Binder design against a TetR family regulator from Rhodococcus pyridinivorans

A phenylalanine, flanked in its helix by acidic and basic residues, is the most distinctive feature of this site on a TetR family transcriptional regulator from Rhodococcus pyridinivorans. The site is almost entirely helical, and the binder is a helical miniprotein of 76 residues.

Target sequence: MCRAAELTERYFYESFTDRDTFVREVYDHVADRARDALTEAVLSAPTLGRAEAAVRAFVELMVDDPAKGRVLLLAPLREPTISRRGIELAPAFVALVRDQLPPGGDEGQRHMVAVGAVGALTSLFMRYLEGDLAVSRDTLVRHCVALVEDAGRAACLQGDQGGDPSGRG

Starting binder sequence: MSEEDILKILLDLLKENPQKAFKILMRHADKTDAFSPDELRQIFKIMSSPIPDKEKVEELKKIFEKVIEERKKAAQ

Structure prediction before any mutation:
């Protein structure tokens, strides 16, 4: 009985209108497309060019097609069902970034670096789509590429620091 | 999420993966307010037709482009 309010709320969400289900299906499609585009870009690029390839693929898909960008990045701010779904899908995007970081180092550090990079990129793309950034498309791309590459260096330096600075031996 | 953005995404999906677009439309289109009864009738008629998927895509594209334009004008 003490959980009756939560059960009623859950039943209400499961009885959401067909529009909400439709919107979620559209969101899932855009998220899948983004994940596939990023994966394809990374697999097709040499290791040293993967950050640039991923950023350019995402910009082409989401920024050059603002409808997809608004659905993936802005709809979660206004749609409770999409917000929850976005939280559920975020780990897949974090994993894509984490898997591209230089090998070695602590797994926890690599995870934190990937989470931070995804968060920073998300914020930049959201601001750009909303017109809050007065920069060119090329400037946005270069900054995002540098951000991902800097994150990769941070993960690598943590590992090197553990092994390298002791050369005074 | 605007209806215009949704329709644009479905239009692109029609070009990229028609079967996924058909699945979404068949499951949900008649259960939402996104399409008028006439639009729904046209969509389902095309999807059930014995024509190649490429031709279905072209016919649905025409309908979606018209609907997108009409929704855009109504939102102004």
């Amino acid at each position: 009985m003490c959980r009756a309010a939560e059960l009623t709320e859950r039943y209400f969400y499961e009885s959401f209108t067909d529009r909400d289900t439709f919107v979620r299906e559209v969101y899932d499609h855009v998220a899948d497309r983004a994940r596939d585009a990023l994966t394809e870009a990374v697999l097709s690029a040499p290791t040293l060019g993967r950050a640039e390839a991923a950023v350019r693929a995402f910009v082409e898909l989401m920024v050059d097609d603002p409808a997809k960008g608004r659905v993936l990045l802005l709809a979660p701010l206004r749609e409770p069902t999409i917000s929850r779904r976005g939280i559920e899908l975020a780990p897949a995007f974090v994993a894509l970034v984490r898997d591209q970081l230089p090998p070695g180092g602590d797994e926890g550090q690599r995870h934190m670096v990937a989470v931070g990079a995804v968060g920073a990129l998300t914020s930049l793309f959201m601001r750009y789509l909303e017109g809050d950034l007065a920069v060119s498309r090329d400037t946005l791309v270069r900054h995002c590429v540098a951000l991902v590459e800097d994150a990769g260096r941070a993960a690598c330096l943590q590992g090197d620091q553990g092994g390298d600075p002791s050369g005074r031996g | 999420m605007s209806e215009e953005d949704i329709l644009k995404i479905l239009l692109d999906l029609l070009k990229e993966n028609p079967q996924k677009a058909f699945k979404i439309l068949m499951r949900h289109a008649d259960k939402t307010d996104a399409f008028s009864p006439d639009e729904l009738r046209q969509i389902f008629k095309i999807m059930s037709s014995p024509i190649p998927d490429k031709e279905k895509v072209e016919e649905l594209k025409k309908i979606f482009e018209k609907v997108i334009e009409e929704r855009k004008k109504a939102a102004q």

All structures here are computed, and every stated effect on binding comes from a calculation on the interface rather than from an experiment. Each design is made from the best one so far, called the template, and is compared with it. Mutations are always in the binder. The first template is the starting sequence, which the calculation cannot place on the target with confidence.

Design 1 makes the mutation D5Y in helix 1, and predicted affinity is lower. A small, negatively charged side chain gives way to a large, neutral aromatic one. Neither version of the binder has a reliable position on the target, so there are no trustworthy contacts to explain the drop. The starting sequence remains the template.

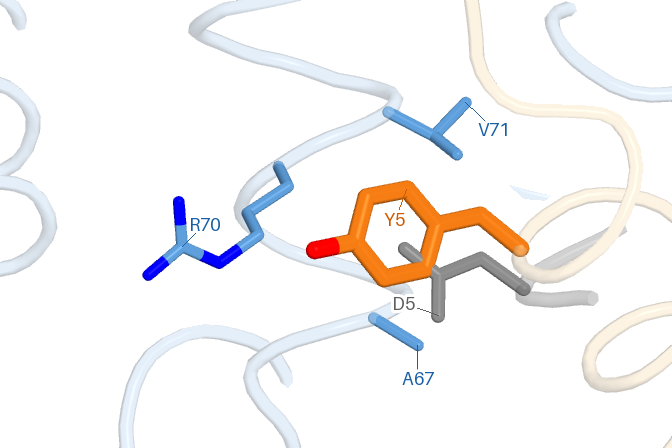
D5Y near target A67, R70 and V71, with the earlier binder overlaid on the new pose; the old side chain is gray, the new one orange and the target's residues blue. The close-ups each come from a single predicted structure, whose polar contacts are dashed; the text counts only contacts that most of the models share.

Design 2 changes another helix 1 residue with L13M, which is predicted to strengthen binding. The leucine version has no settled placement, whereas the methionine now lies against target H29. Methionine is unbranched and flexible, and its sulfur often sits well beside aromatic rings, so it may adapt to the histidine more easily than leucine does. L13M is carried into the template.

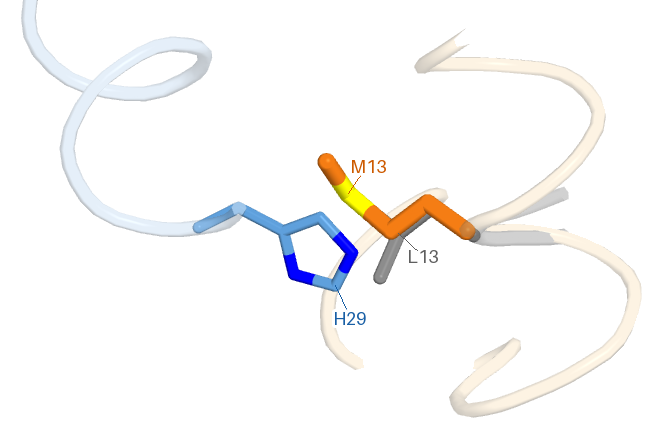
L13M and target H29, with the earlier binder superimposed on the new pose.

Design 3 carries V67A, in helix 4, and is strongly favored by the calculation. Neither valine nor alanine makes a lasting contact with the target, so the interface does not explain the gain. Alanine is smaller and suits a helix better than the beta-branched valine, and one possibility is that it improves the binder's own fold. This design becomes the template.

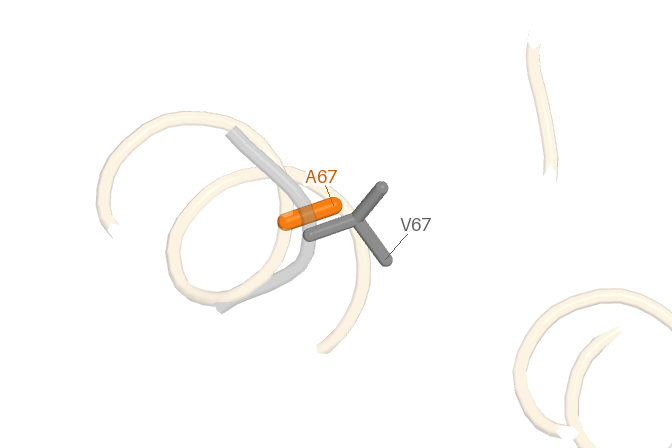
V67A, with no target residue near enough to be drawn.

Design 4 introduces D33G in a loop, and predicted affinity is essentially unchanged. Position 33 stays clear of the target with either residue. Nearby, binder K31 gains a salt bridge to target D18, perhaps because glycine lets the loop shift, but the new ion pair brings no net benefit in the calculation. The template keeps D33.

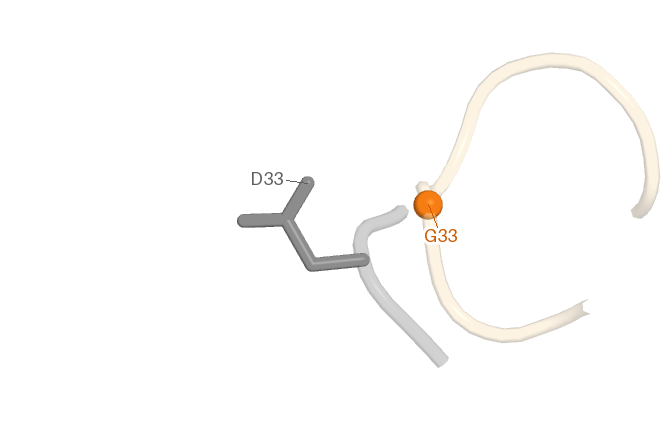
D33G, which has no target residue within drawing range.

Design 5 combines D5E+M13Q+R27G and is predicted to destabilize the complex severely. In the template, D5 rests against target A67 and forms a salt bridge with target R70, M13 leans on target H29, and R27 in helix 2 has no consistent partner on the target. With the three mutations, the binder can no longer be placed reliably.

Each mutation offers a possible cause. Glutamate keeps the charge at position 5 but holds it farther out, glutamine puts a polar amide where methionine meets the histidine, and glycine tends to weaken a helix. Their effects cannot be separated here, and none is kept.

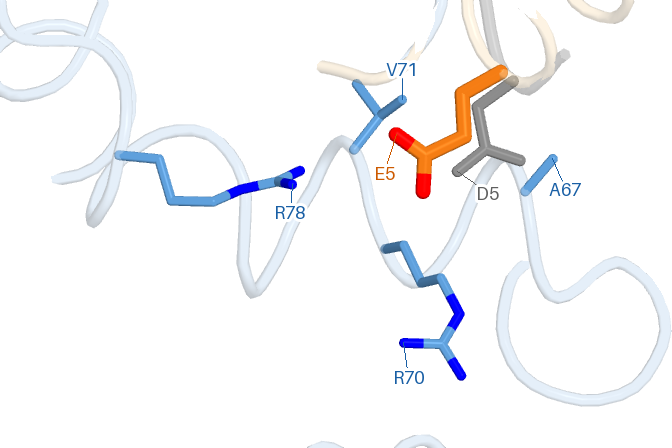
The D5E mutation, shown with target A67, R70, V71 and R78.

Design 6 has M26E in helix 2, which is expected neither to help nor to hurt. Exchanging a hydrophobic side chain for a charged one is a large chemical step, but neither residue engages the target in a sustained way, which probably accounts for the tolerance. The template stays as it is.

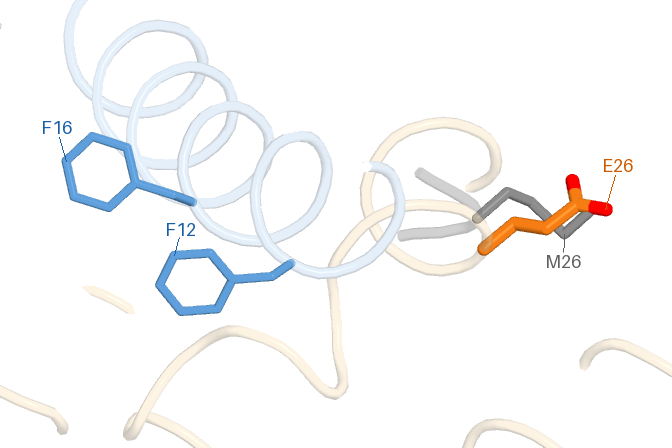
M26E, drawn with target F12 and F16.

Design 7 lengthens an acidic side chain in helix 1 with D12E, and this is predicted to weaken binding. D12 accepts a hydrogen bond from target H29, forms salt bridges with target R33 and K68, and also lies against K68. Glutamate preserves the hydrogen bond and the salt bridges, but it nestles against H29 instead of K68 and comes close to the like charge of target D65. Binder I9 also loses touch with target V71.

The likely lesson is that reach matters as well as charge. Aspartate can already meet the basic residues, while the extra methylene seems to add repulsion and disturb the neighboring hydrophobic fit. D12 is retained.

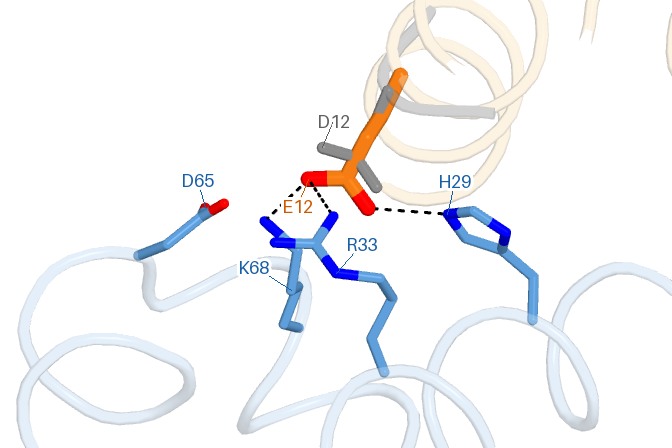
D12E among target H29, R33, D65 and K68.

Design 8 brings together D12N+L25I+D30N, and predicted affinity is far lower. The calculation no longer finds a dependable arrangement for the complex. Asparagine is about the size of aspartate but has no charge, so at position 12 it cannot form the salt bridges to target R33 and K68. That makes it the natural suspect, since L25 in helix 2 and D30 in a loop have no regular contact with the target. Either could still matter through the binder's fold, so the blame is uncertain. All three mutations are dropped.

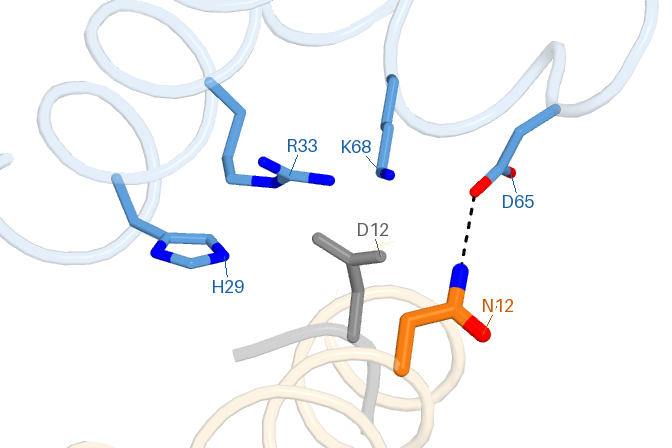
The D12N mutation with target H29, R33, D65 and K68 around it.

Design 9 pairs E16K+I24L and is predicted to stabilize the complex. At position 16 in helix 1, both glutamate and lysine lie along target R33, although lysine brings a positive charge close to the arginine. At position 24 in helix 2, leucine covers target F22 and E25, just as isoleucine does.

The contacts give no clear reason for the gain, and the new charge pairing looks unfavorable on its face. Leucine may fit the phenylalanine ring better or steady helix 2, but neither mutation is tested alone. Both enter the template.

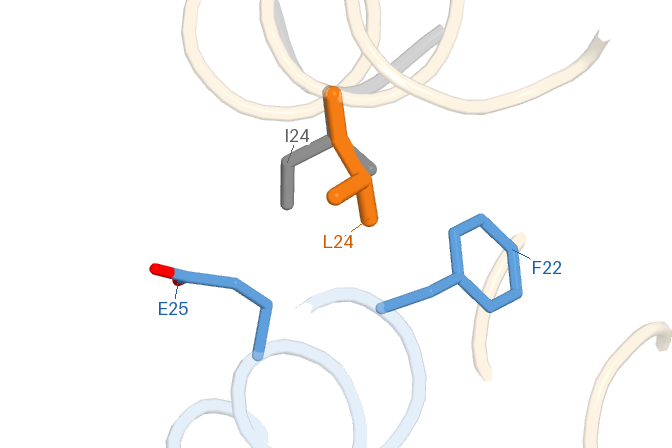
I24L beside target F22 and E25, with the earlier binder overlaid on the new pose.

Design 10, D5N+L24Y, is expected to hurt a great deal. The template has D5 against target A67 and paired with R70, and L24 against target F22 and E25; the mutant has no well-defined position on the target. Asparagine removes the charge needed for the R70 salt bridge, and tyrosine may be too bulky for a space that takes leucine or isoleucine. Either or both could be responsible, and the template is unchanged.

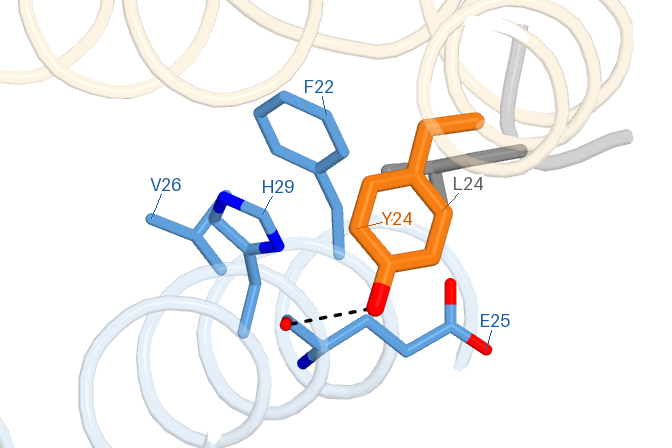
The L24Y mutation, with target F22, E25, V26 and H29.

Design 11 places A34V in the loop after helix 2, and the calculation favors it. Alanine makes no persistent contact with the target, but valine reaches target F22. Its additional methyl groups plausibly cover more of the aromatic ring, extending a nonpolar patch that already includes binder L24. A34V is carried forward.

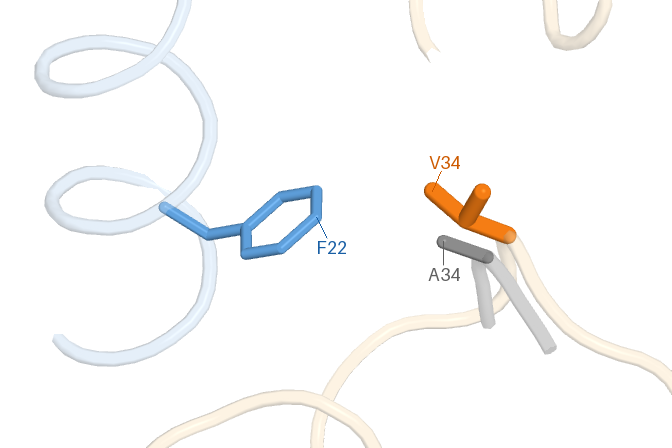
A34V next to target F22.

Design 12 returns to helix 1 with D5S, which is predicted to weaken binding sharply. Serine still touches target A67, but the salt bridge to target R70 is gone, and binder M1 loses its contact with target V23. Because this is a single mutation, it gives direct evidence about position 5. The charge pair probably holds the start of helix 1 in place, which a short, neutral hydroxyl side chain cannot do as well. The template keeps D5.

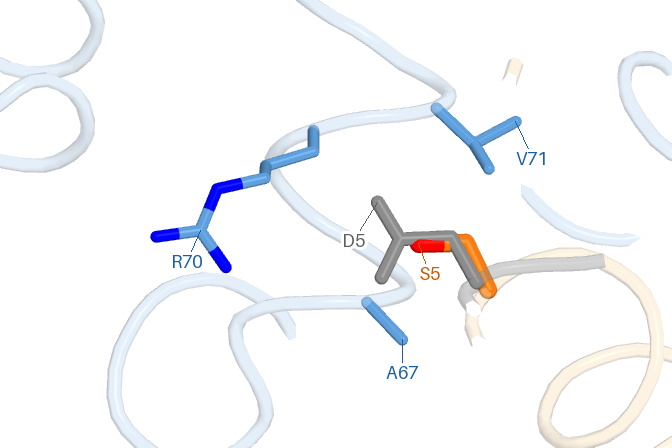
D5S with target A67, R70 and V71.

Design 13 makes N17K in the loop between helices 1 and 2, with no appreciable change in predicted affinity. Neither asparagine nor lysine holds a contact with the target, so the added charge apparently has little to act on. The mutation is not adopted from this design.

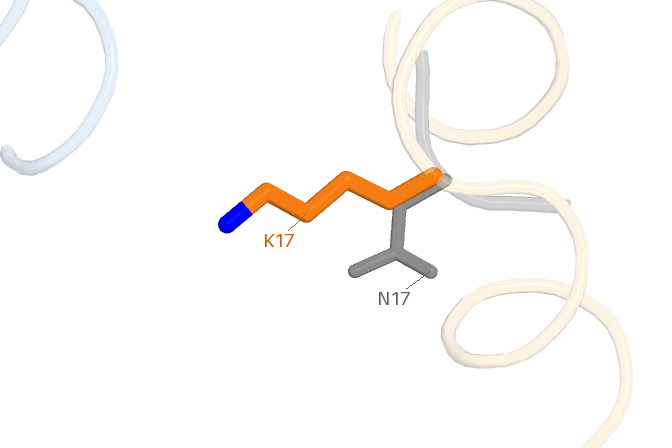
N17K, with no target residue close enough to show.

Design 14 tries I63L in helix 4, and the calculation is indifferent to it. The two side chains are hydrophobic isomers, and both stay away from the target. Any adjustment within the binder seems too small to reach the interface. I63 remains in the template.

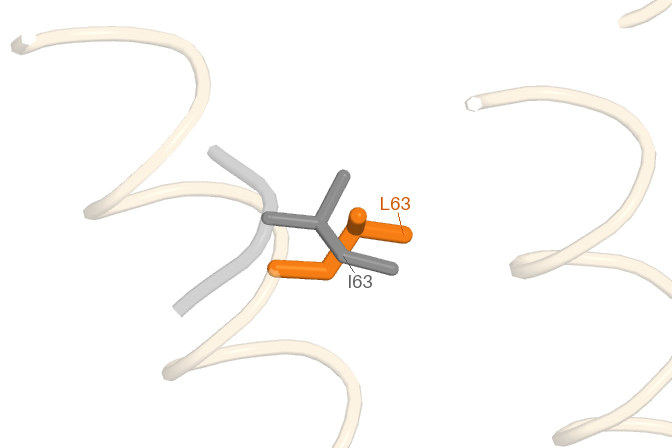
I63L, too far from the target for any of its residues to be drawn.

Design 15 joins two loop mutations, N17K+D30G, and predicted affinity is about level with the template. Neither position has a stable partner on the target before or after. Since N17K alone is also neutral, the charge and side chain of D30 appear dispensable. This makes the lost charge at position 30 a less likely cause of the result in design 8. The template does not change.

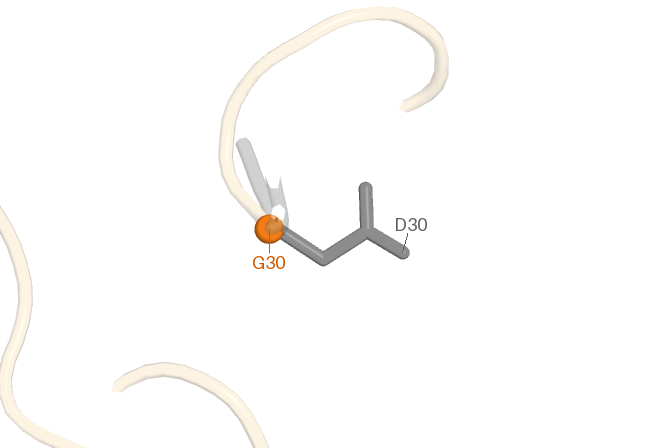
The D30G mutation, with no target residue near enough to appear.

Design 16 carries I9M+M13L+K20R and is heavily disfavored by the calculation. In the template, I9 of helix 1 is tucked among target V26, V30, A67, K68 and V71, M13 meets target H29, and K20 of helix 2 only grazes target E25 and D32. After the mutations, the binder's placement becomes uncertain.

Methionine may fill the hollow around position 9 less snugly than the compact, branched isoleucine. M13L also reverses the favorable change of design 2, while K20R is a conservative swap at the rim. The first two are the likelier causes, but this design does not distinguish them, and it is set aside.

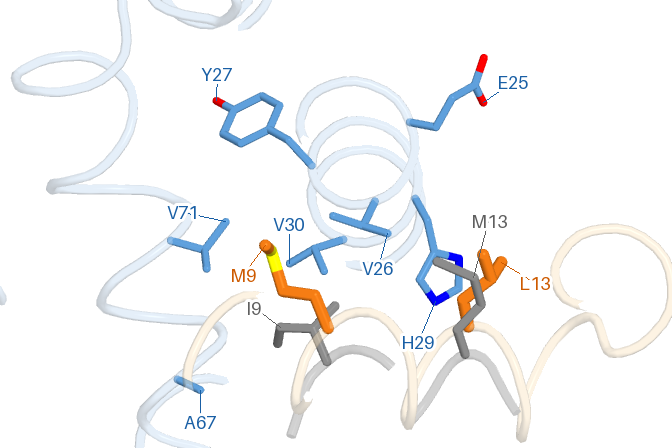
I9M and M13L, shown with target E25, V26, Y27, H29, V30, A67 and V71.

Design 17 combines three loop mutations, N17K+T32S+P50G, and is expected to help. K17 now brushes target H29, where asparagine has no steady contact. Serine at position 32 lies against target F22, as threonine does, and position 50 stays off the target as either proline or glycine. Binder I6 loses its contact with F22.

These small shifts do not account for the gain. N17K alone is neutral on the same template, which suggests that T32S, P50G or the combination is responsible, perhaps by letting the loops settle differently. All three mutations are kept.

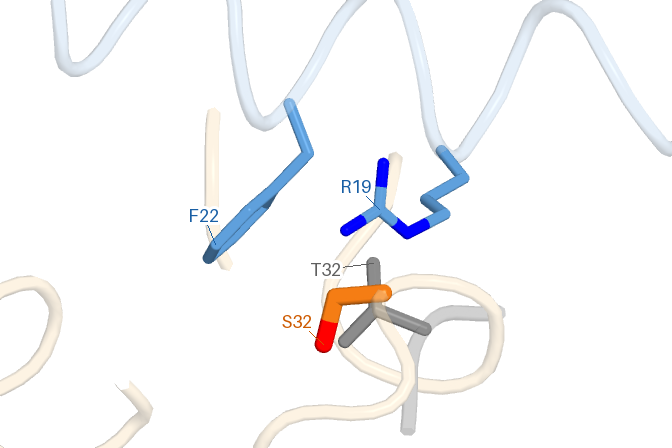
The T32S mutation near target R19 and F22.

Design 17 is the best overall. It differs from the start by L13M+E16K+N17K+I24L+T32S+A34V+P50G+V67A, its predicted affinity is much higher, and its interface is modelled with confidence.

Final binder sequence: MSEEDILKILLDMLKKKPQKAFKLLMRHADKSDVFSPDELRQIFKIMSSGIPDKEKVEELKKIFEKAIEERKKAAQ

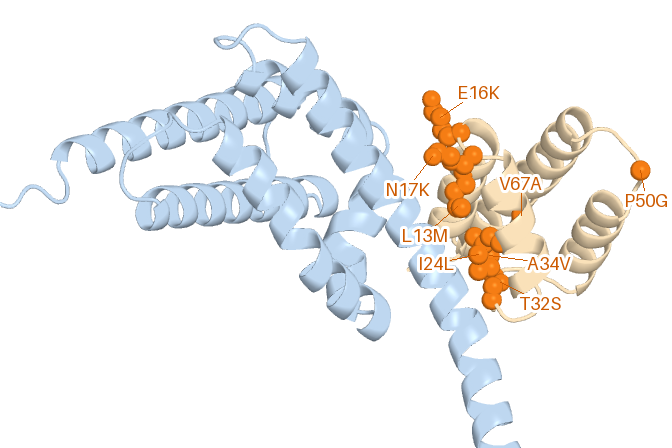
The whole final complex, with the target in pale blue, the binder in pale orange and the side chains that differ from the start as orange spheres.

For this target, the predictions favor a binder whose first helix presents two short acidic side chains with a hydrophobic one between them. Binder D5 pairs with target R70, and binder D12 meets target H29, R33 and K68. Aspartate is the preferred residue at both positions among those tried. Between them, binder I9 fills the largely nonpolar patch formed by target V26, V30, A67, K68 and V71. Methionine is favored over leucine at position 13, against target H29. At the tip of the chain, binder M1 lies against target V23, V71, A75 and I82 and makes a backbone hydrogen bond to E79, although no design varies it.

The other focus is target F22, which is surrounded in the final model by binder L10, L24, H28, S32 and V34, with binder K31 pairing with target D18 nearby. Here the predictions favor medium-sized aliphatic side chains, with valine preferred to alanine at position 34 and leucine or isoleucine accepted at position 24.

The calculation argues against losing the charge at position 5 and against lengthening the side chain at position 12. Glutamate at 5, methionine at 9, asparagine at 12, glutamine at 13 and tyrosine at 24 also call for caution, though each is seen only alongside other mutations. Binder positions 17, 26, 30, 33 and 63 tolerate the substitutions tried. Positions away from the target still deserve attention, since the large predicted gain from V67A comes from a residue with no steady contact at the interface.